The target is a bacterial nucleotidyltransferase.

Target sequence: MSRAGTKYIEVHMALDLSGLEKAVKSFEEAVDYSNNLPENIAADIVRDSVIQRFEYTYELGWKLLQRWIKLNIGPEEAEPRTKKDLFRLAAKKNLIDDPSPWFEFSEARNQVARTYNEKNAKYVYDVAIKFLPAVKVLLKELEQNND

Starting minibinder: EEEEEEEEEEEEDDRDFEVLERRMEIYDVLFDMLKDFVAEFEKLKEILDDKEGIDELEEEILKGFKVPLKIQRRLFKILEEAEEEEEE

All structures and outcomes here are computed rather than measured, so real binding may differ.

## Mutant 1

After M24→N/Q72→Y, the binder is predicted to bind much as before. Methionine 24 lies against target K22, A23 and Y56, whereas the shorter asparagine reaches only Y56. Tyrosine 72 finds no lasting partner. The binder shifts, losing a salt bridge to target R67 but bringing its own L20 and E21 against target Y56, which may compensate. The starting design remains the parent.

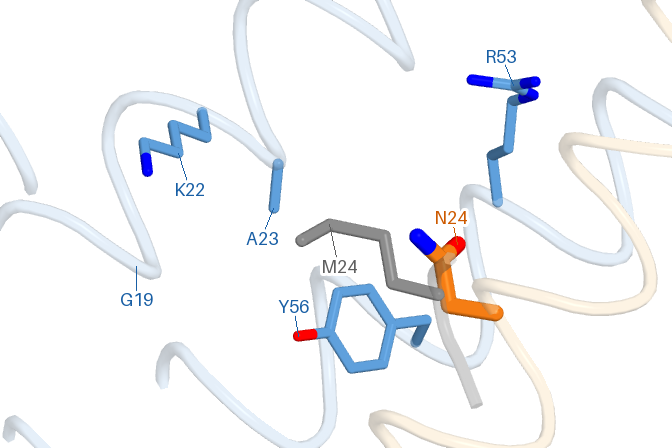
M24→N near target K22, A23 and Y56, with the old side chain gray, the new one orange and target residues blue. These views use one predicted model apiece and draw its polar contacts as dashes; the text goes by what most predictions agree on, which may be fewer bonds.

## Mutant 2

Think of L69→T/Q72→S as neutral for predicted binding. Position 69 trades contact with target I45 for contact with Q52, and serine 72 gives up only a marginal touch on that glutamine. The exchange appears even, and the parent stays.

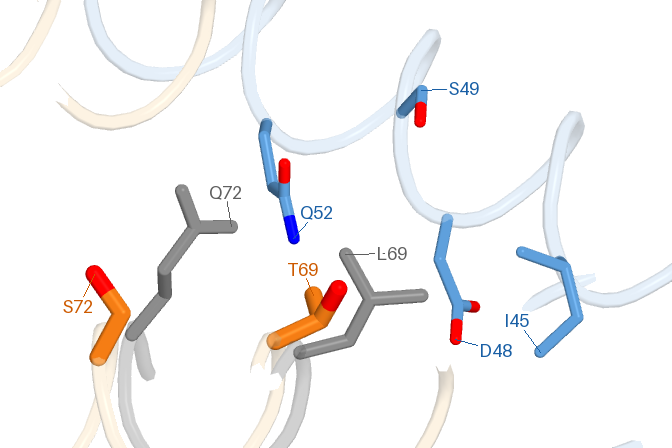
L69→T/Q72→S beside target I45, D48, S49 and Q52.

## Mutant 3

Engagement of the target by the R23→H/Y27→Q/E42→I/K66→R mutant is predicted to intensify. Glutamine 27 replaces the tyrosine's packing against target Q52 and Y56 with a backbone hydrogen bond to R53, while histidine 23 takes up contact with Y56. Isoleucine 42 covers target P38 and I41, a nonpolar patch ill suited to glutamate. Arginine 66 retains contact with target I45 and adds a salt bridge to D44. Any of these could contribute, and all four pass into the new parent.

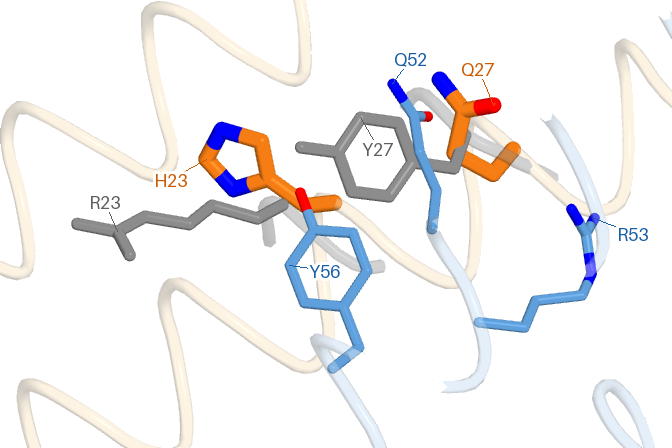
Y27→Q/R23→H with target Q52, R53 and Y56.

## Mutant 4

For binding to the target, F17→D/R66→N is predicted to be detrimental. Phenylalanine 17 rests on target L60, K63 and L64. Aspartate abandons that surface and pairs with target R67, which binder D14 then loses. Asparagine 66 drops the salt bridge to target D44. Lost packing, lost charge pairing or both may be responsible, and the parent is kept.

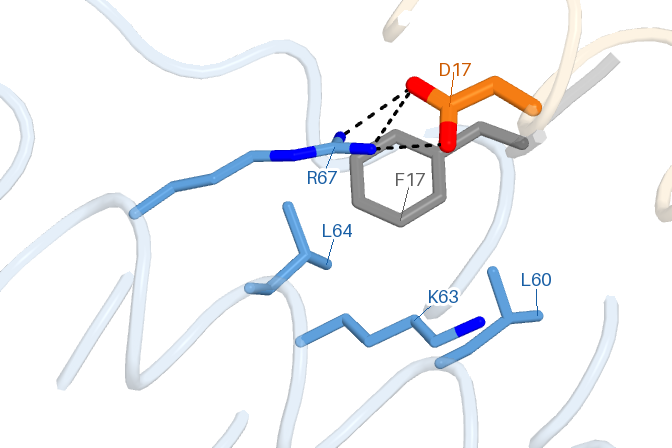
F17→D among target L60, K63, L64 and R67.

## Mutant 5

After E9→K/E80→M, the binder is expected to bind more tightly. Each glutamate has mixed surroundings: E9 pairs with target K70 but lies near E79, and E80 pairs with target R109 but lies near E59. Lysine 9 makes no stable contact, while uncharged methionine 80 settles against target E59. Relief of repulsion, with added packing by binder M24 and Q27, plausibly outweighs the lost salt bridges. This mutant becomes the parent.

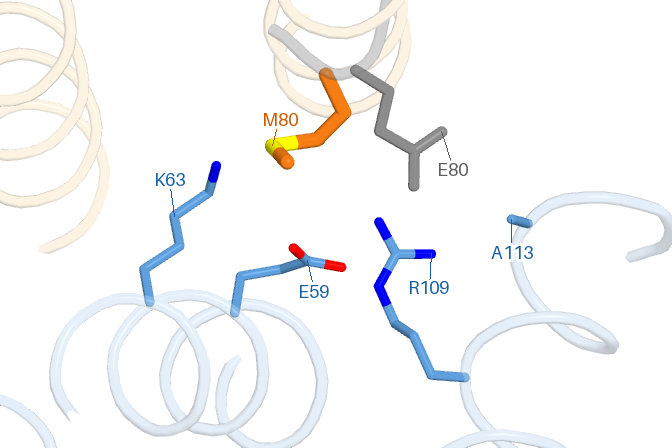
E80→M near target E59, K63 and R109.

## Mutant 6

Think of D16→Q/L20→I/F41→I/K77→E as a predicted upgrade to binding. Glutamine 16 gains a hydrogen bond to target K63, and isoleucine 20 fits against target Y56 and L60, where leucine only grazes the surface. Binder position 41 remains peripheral. Glutamate 77 pairs with target R109, though close to the acidic E55. Better packing and new polar partners may both help, and the whole set is carried forward.

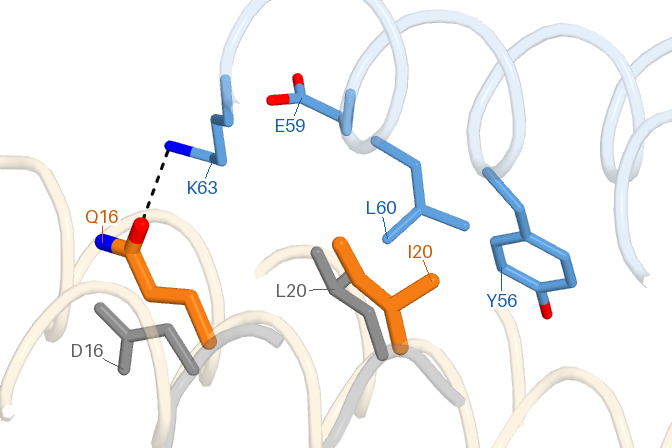
L20→I/D16→Q against target Y56, E59, L60 and K63.

## Mutant 7

Modelled engagement by the D13→E/R73→H mutant remains about the same. The longer glutamate 13 reaches target R67 and K70. Histidine 73 exchanges the arginine's salt bridge to target E55 for a hydrogen bond, and touches V112 in place of Y116. Gains and losses may cancel, and neither change is adopted here.

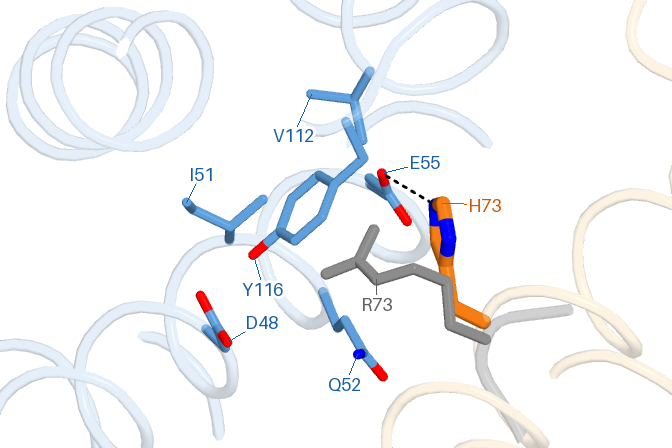
R73→H with target Q52, E55, V112 and Y116.

## Mutant 8

For predicted binding, F31→Y/L62→D/R73→Q/E88→S is neutral. Tyrosine 31 retains most of the ring's packing and hydrogen bonds to the backbone of target A30, but aspartate 62 largely surrenders the nonpolar contact with target A42 and I45. Glutamine 73 hydrogen bonds to target Q52 and E55, suggesting that an uncharged polar group can serve there. Serine 88 has no partner. The parent stands.

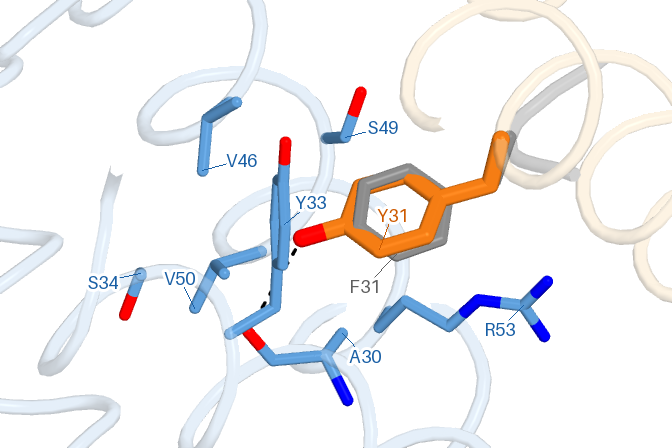
F31→Y beside target A30, Y33, S49 and R53.

## Mutant 9

After K35→Y/E77→Y, the binder is predicted to bind more loosely. Either side chain at 35 leans on target Y33. Tyrosine 77 hydrogen bonds to target E55 and the V112 backbone, but forfeits the salt bridge to R109. That loss is the most visible cost, although the bulk of either new ring could also matter. Both changes are discarded.

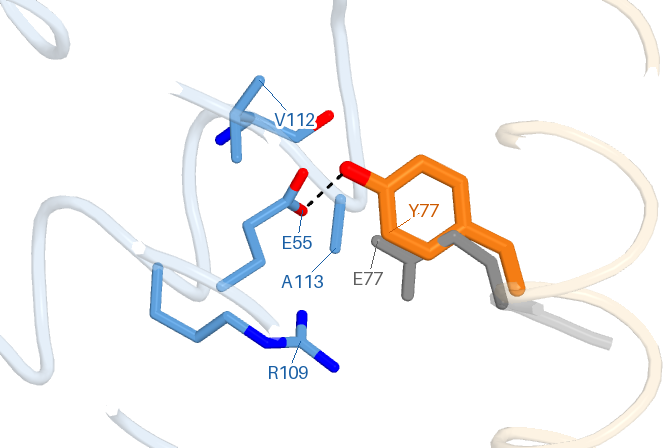
E77→Y among target E55, R109, V112 and A113.

## Mutant 10

Think of M24→R/I42→M/E84→R/E88→Y as making little difference to expected binding. Arginine 24 and methionine 42 preserve the existing packing, probably through their long carbon chains, and extend it to target S26 and E39 respectively. Arginine 84 escapes repulsion from target E59, only to lose a salt bridge to K63 and approach the positive R109. Tyrosine 88 merely brushes the target. The parent is retained.

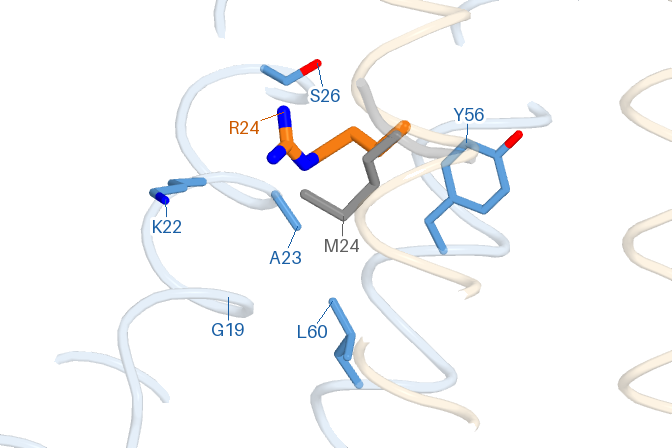
M24→R near target K22, A23, S26 and Y56.

## Mutant 11

Engagement of the target by the F65→D/R73→Y mutant is predicted to wane. Tyrosine 73 keeps none of the arginine's contacts with target Q52, E55 and Y116. Aspartate 65 replaces a nonpolar residue at the edge of target I45, and nearby binder L62 loses its hold on target A42 and I45. The second helix thus seems to loosen at both polar and nonpolar sites. Neither change is kept.

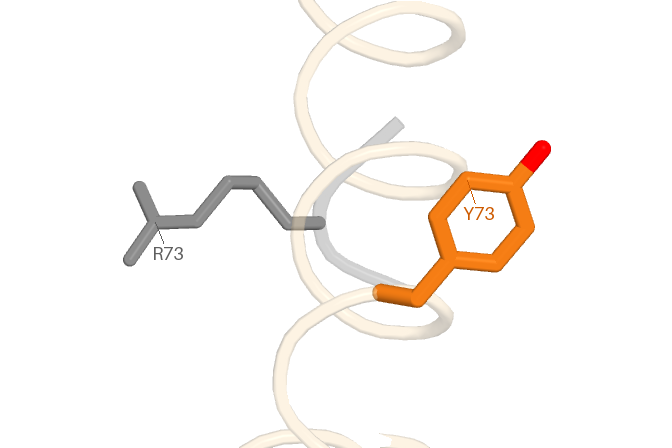
R73→Y, with the old binder laid onto the new pose and no target residue near enough to draw.

## Mutant 12

For binding to the target, F65→I/F76→L is computed to be neutral. Isoleucine 65 still skims target I45, and leucine 76 still meets target Y56. Smaller nonpolar side chains apparently do the work of these rings. The parent is unchanged.

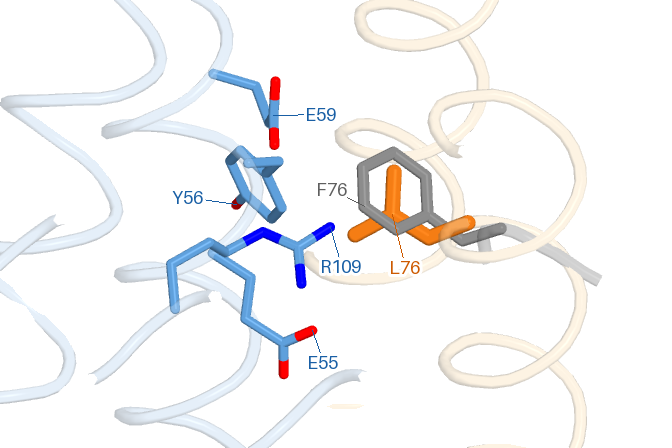
F76→L with target E55, Y56, E59 and R109.

## Mutant 13

After F31→G/E40→L/E84→Q/E88→N, the binder is expected to bind about as before. Glycine 31 removes all the ring's packing against target A30, Y33, S49 and R53. Glutamine 84 sheds both an attraction to target K63 and a repulsion from E59, while the new residues at 40 and 88 lie free of the target. The contacts do not explain why losing the ring is tolerated. The parent stays.

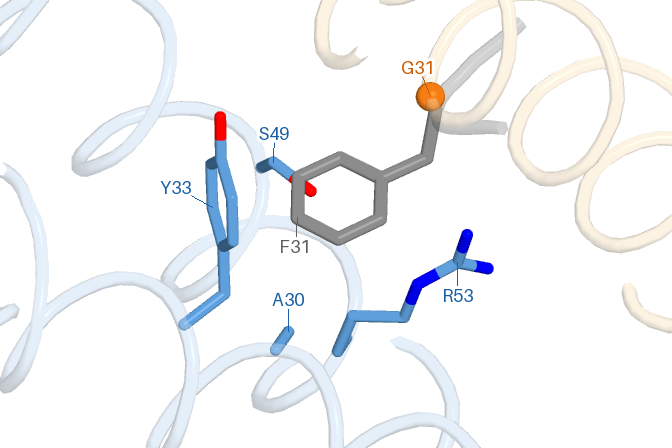
F31→G opposite target A30, Y33, S49 and R53.

## Mutant 14

Think of E58→V/R73→H as an upgrade to predicted binding. Valine 58 loses a faint contact with target I41. Histidine 73 lies against target Q52 and E55, hydrogen bonding to the latter in place of a salt bridge. The same histidine brings no net gain in mutant 7, so the benefit may depend on valine or on the combination. Both enter the parent.

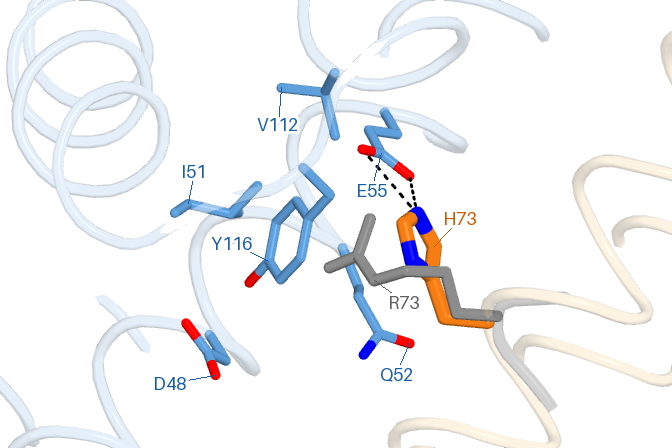
R73→H beside target Q52, E55, V112 and Y116.

## Mutant 15

Modelled engagement by the P68→M/L75→K mutant intensifies. Neither position holds a contact with the target before or after, so the interface offers no explanation. Removing a proline may steady the second helix, and lysine may suit an exposed site better than leucine. This mutant becomes the parent.

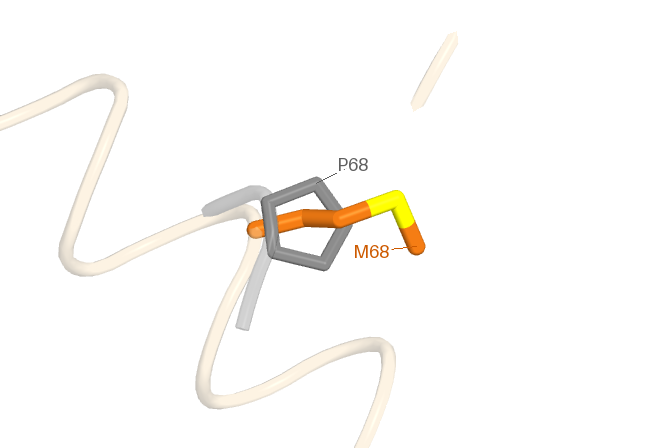
P68→M, with no target residue close enough to show.

## Mutant 16

For expected binding, L69→Q/E77→Q is neutral. Glutamine 69 replaces a backbone hydrogen bond to target Q52 with bonds to S49 and the I45 backbone. Glutamine 77 loses both the salt bridge to target R109 and the repulsion from E55, and bonds to the V112 backbone. These trades appear to balance, suggesting that the salt bridge is replaceable. The parent is kept.

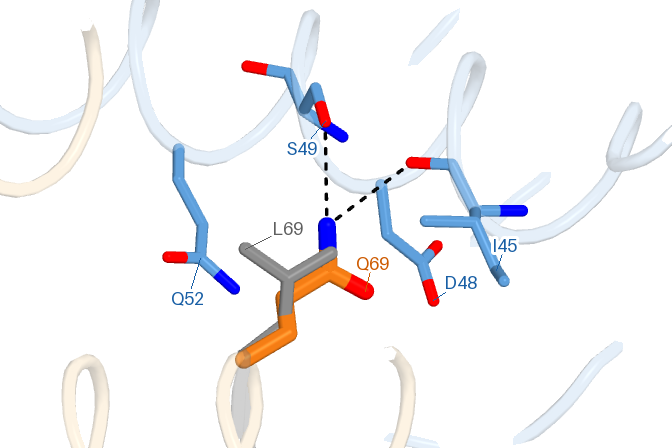
L69→Q near target I45, D48, S49 and Q52.

## The resulting design

Mutant 15 is the best design overall, with predicted binding far better than that of the start. It combines the changes of mutants 3, 5, 6, 14 and 15.

Final sequence: EEEEEEEEKEEEDDRQFEVIERHMEIQDVLFDMLKDFVAEIIKLKEILDDKEGIDELVEEILKGFRVMLKIQHRKFEILMEAEEEEEE

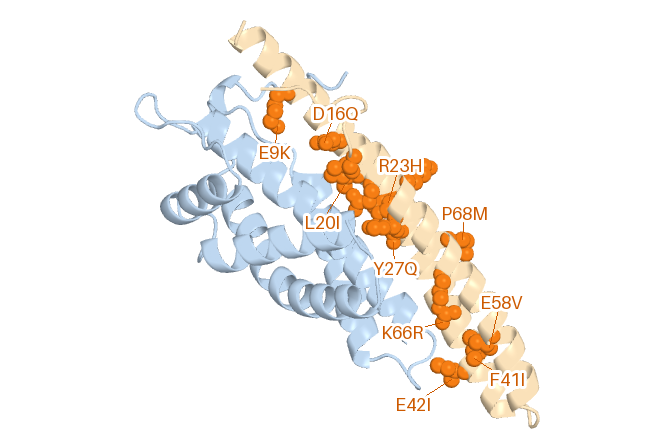
The final complex, with the target pale blue, the binder pale orange and side chains that differ from the start as orange spheres.

The predictions favor nonpolar packing along the binder's first helix: F17 and I20 around target L60, a long side chain at 24 beside target Y56, and V38 and I42 over target I41. Binder L34, L62 and F65 cover target I45. The ring at binder position 31 packs broadly but appears dispensable.

Around these patches, the favored designs supply matched polar partners. Binder D14 and D28 pair with target R67 and R53, binder Q16 and Q27 bond to target K63 and Q52, and binder R66 and E77 pair with target D44 and R109. Position 73 suits a hydrogen bond donor that reaches target E55, and position 80 an uncharged side chain beside target E59.

Because the changes come in groups, each preference remains an inference. With that limit, the predictions argue against aspartate at binder positions 17 and 65, a short neutral residue at 66, tyrosine at 73 or at 35 and 77 together, and perhaps proline within the second helix.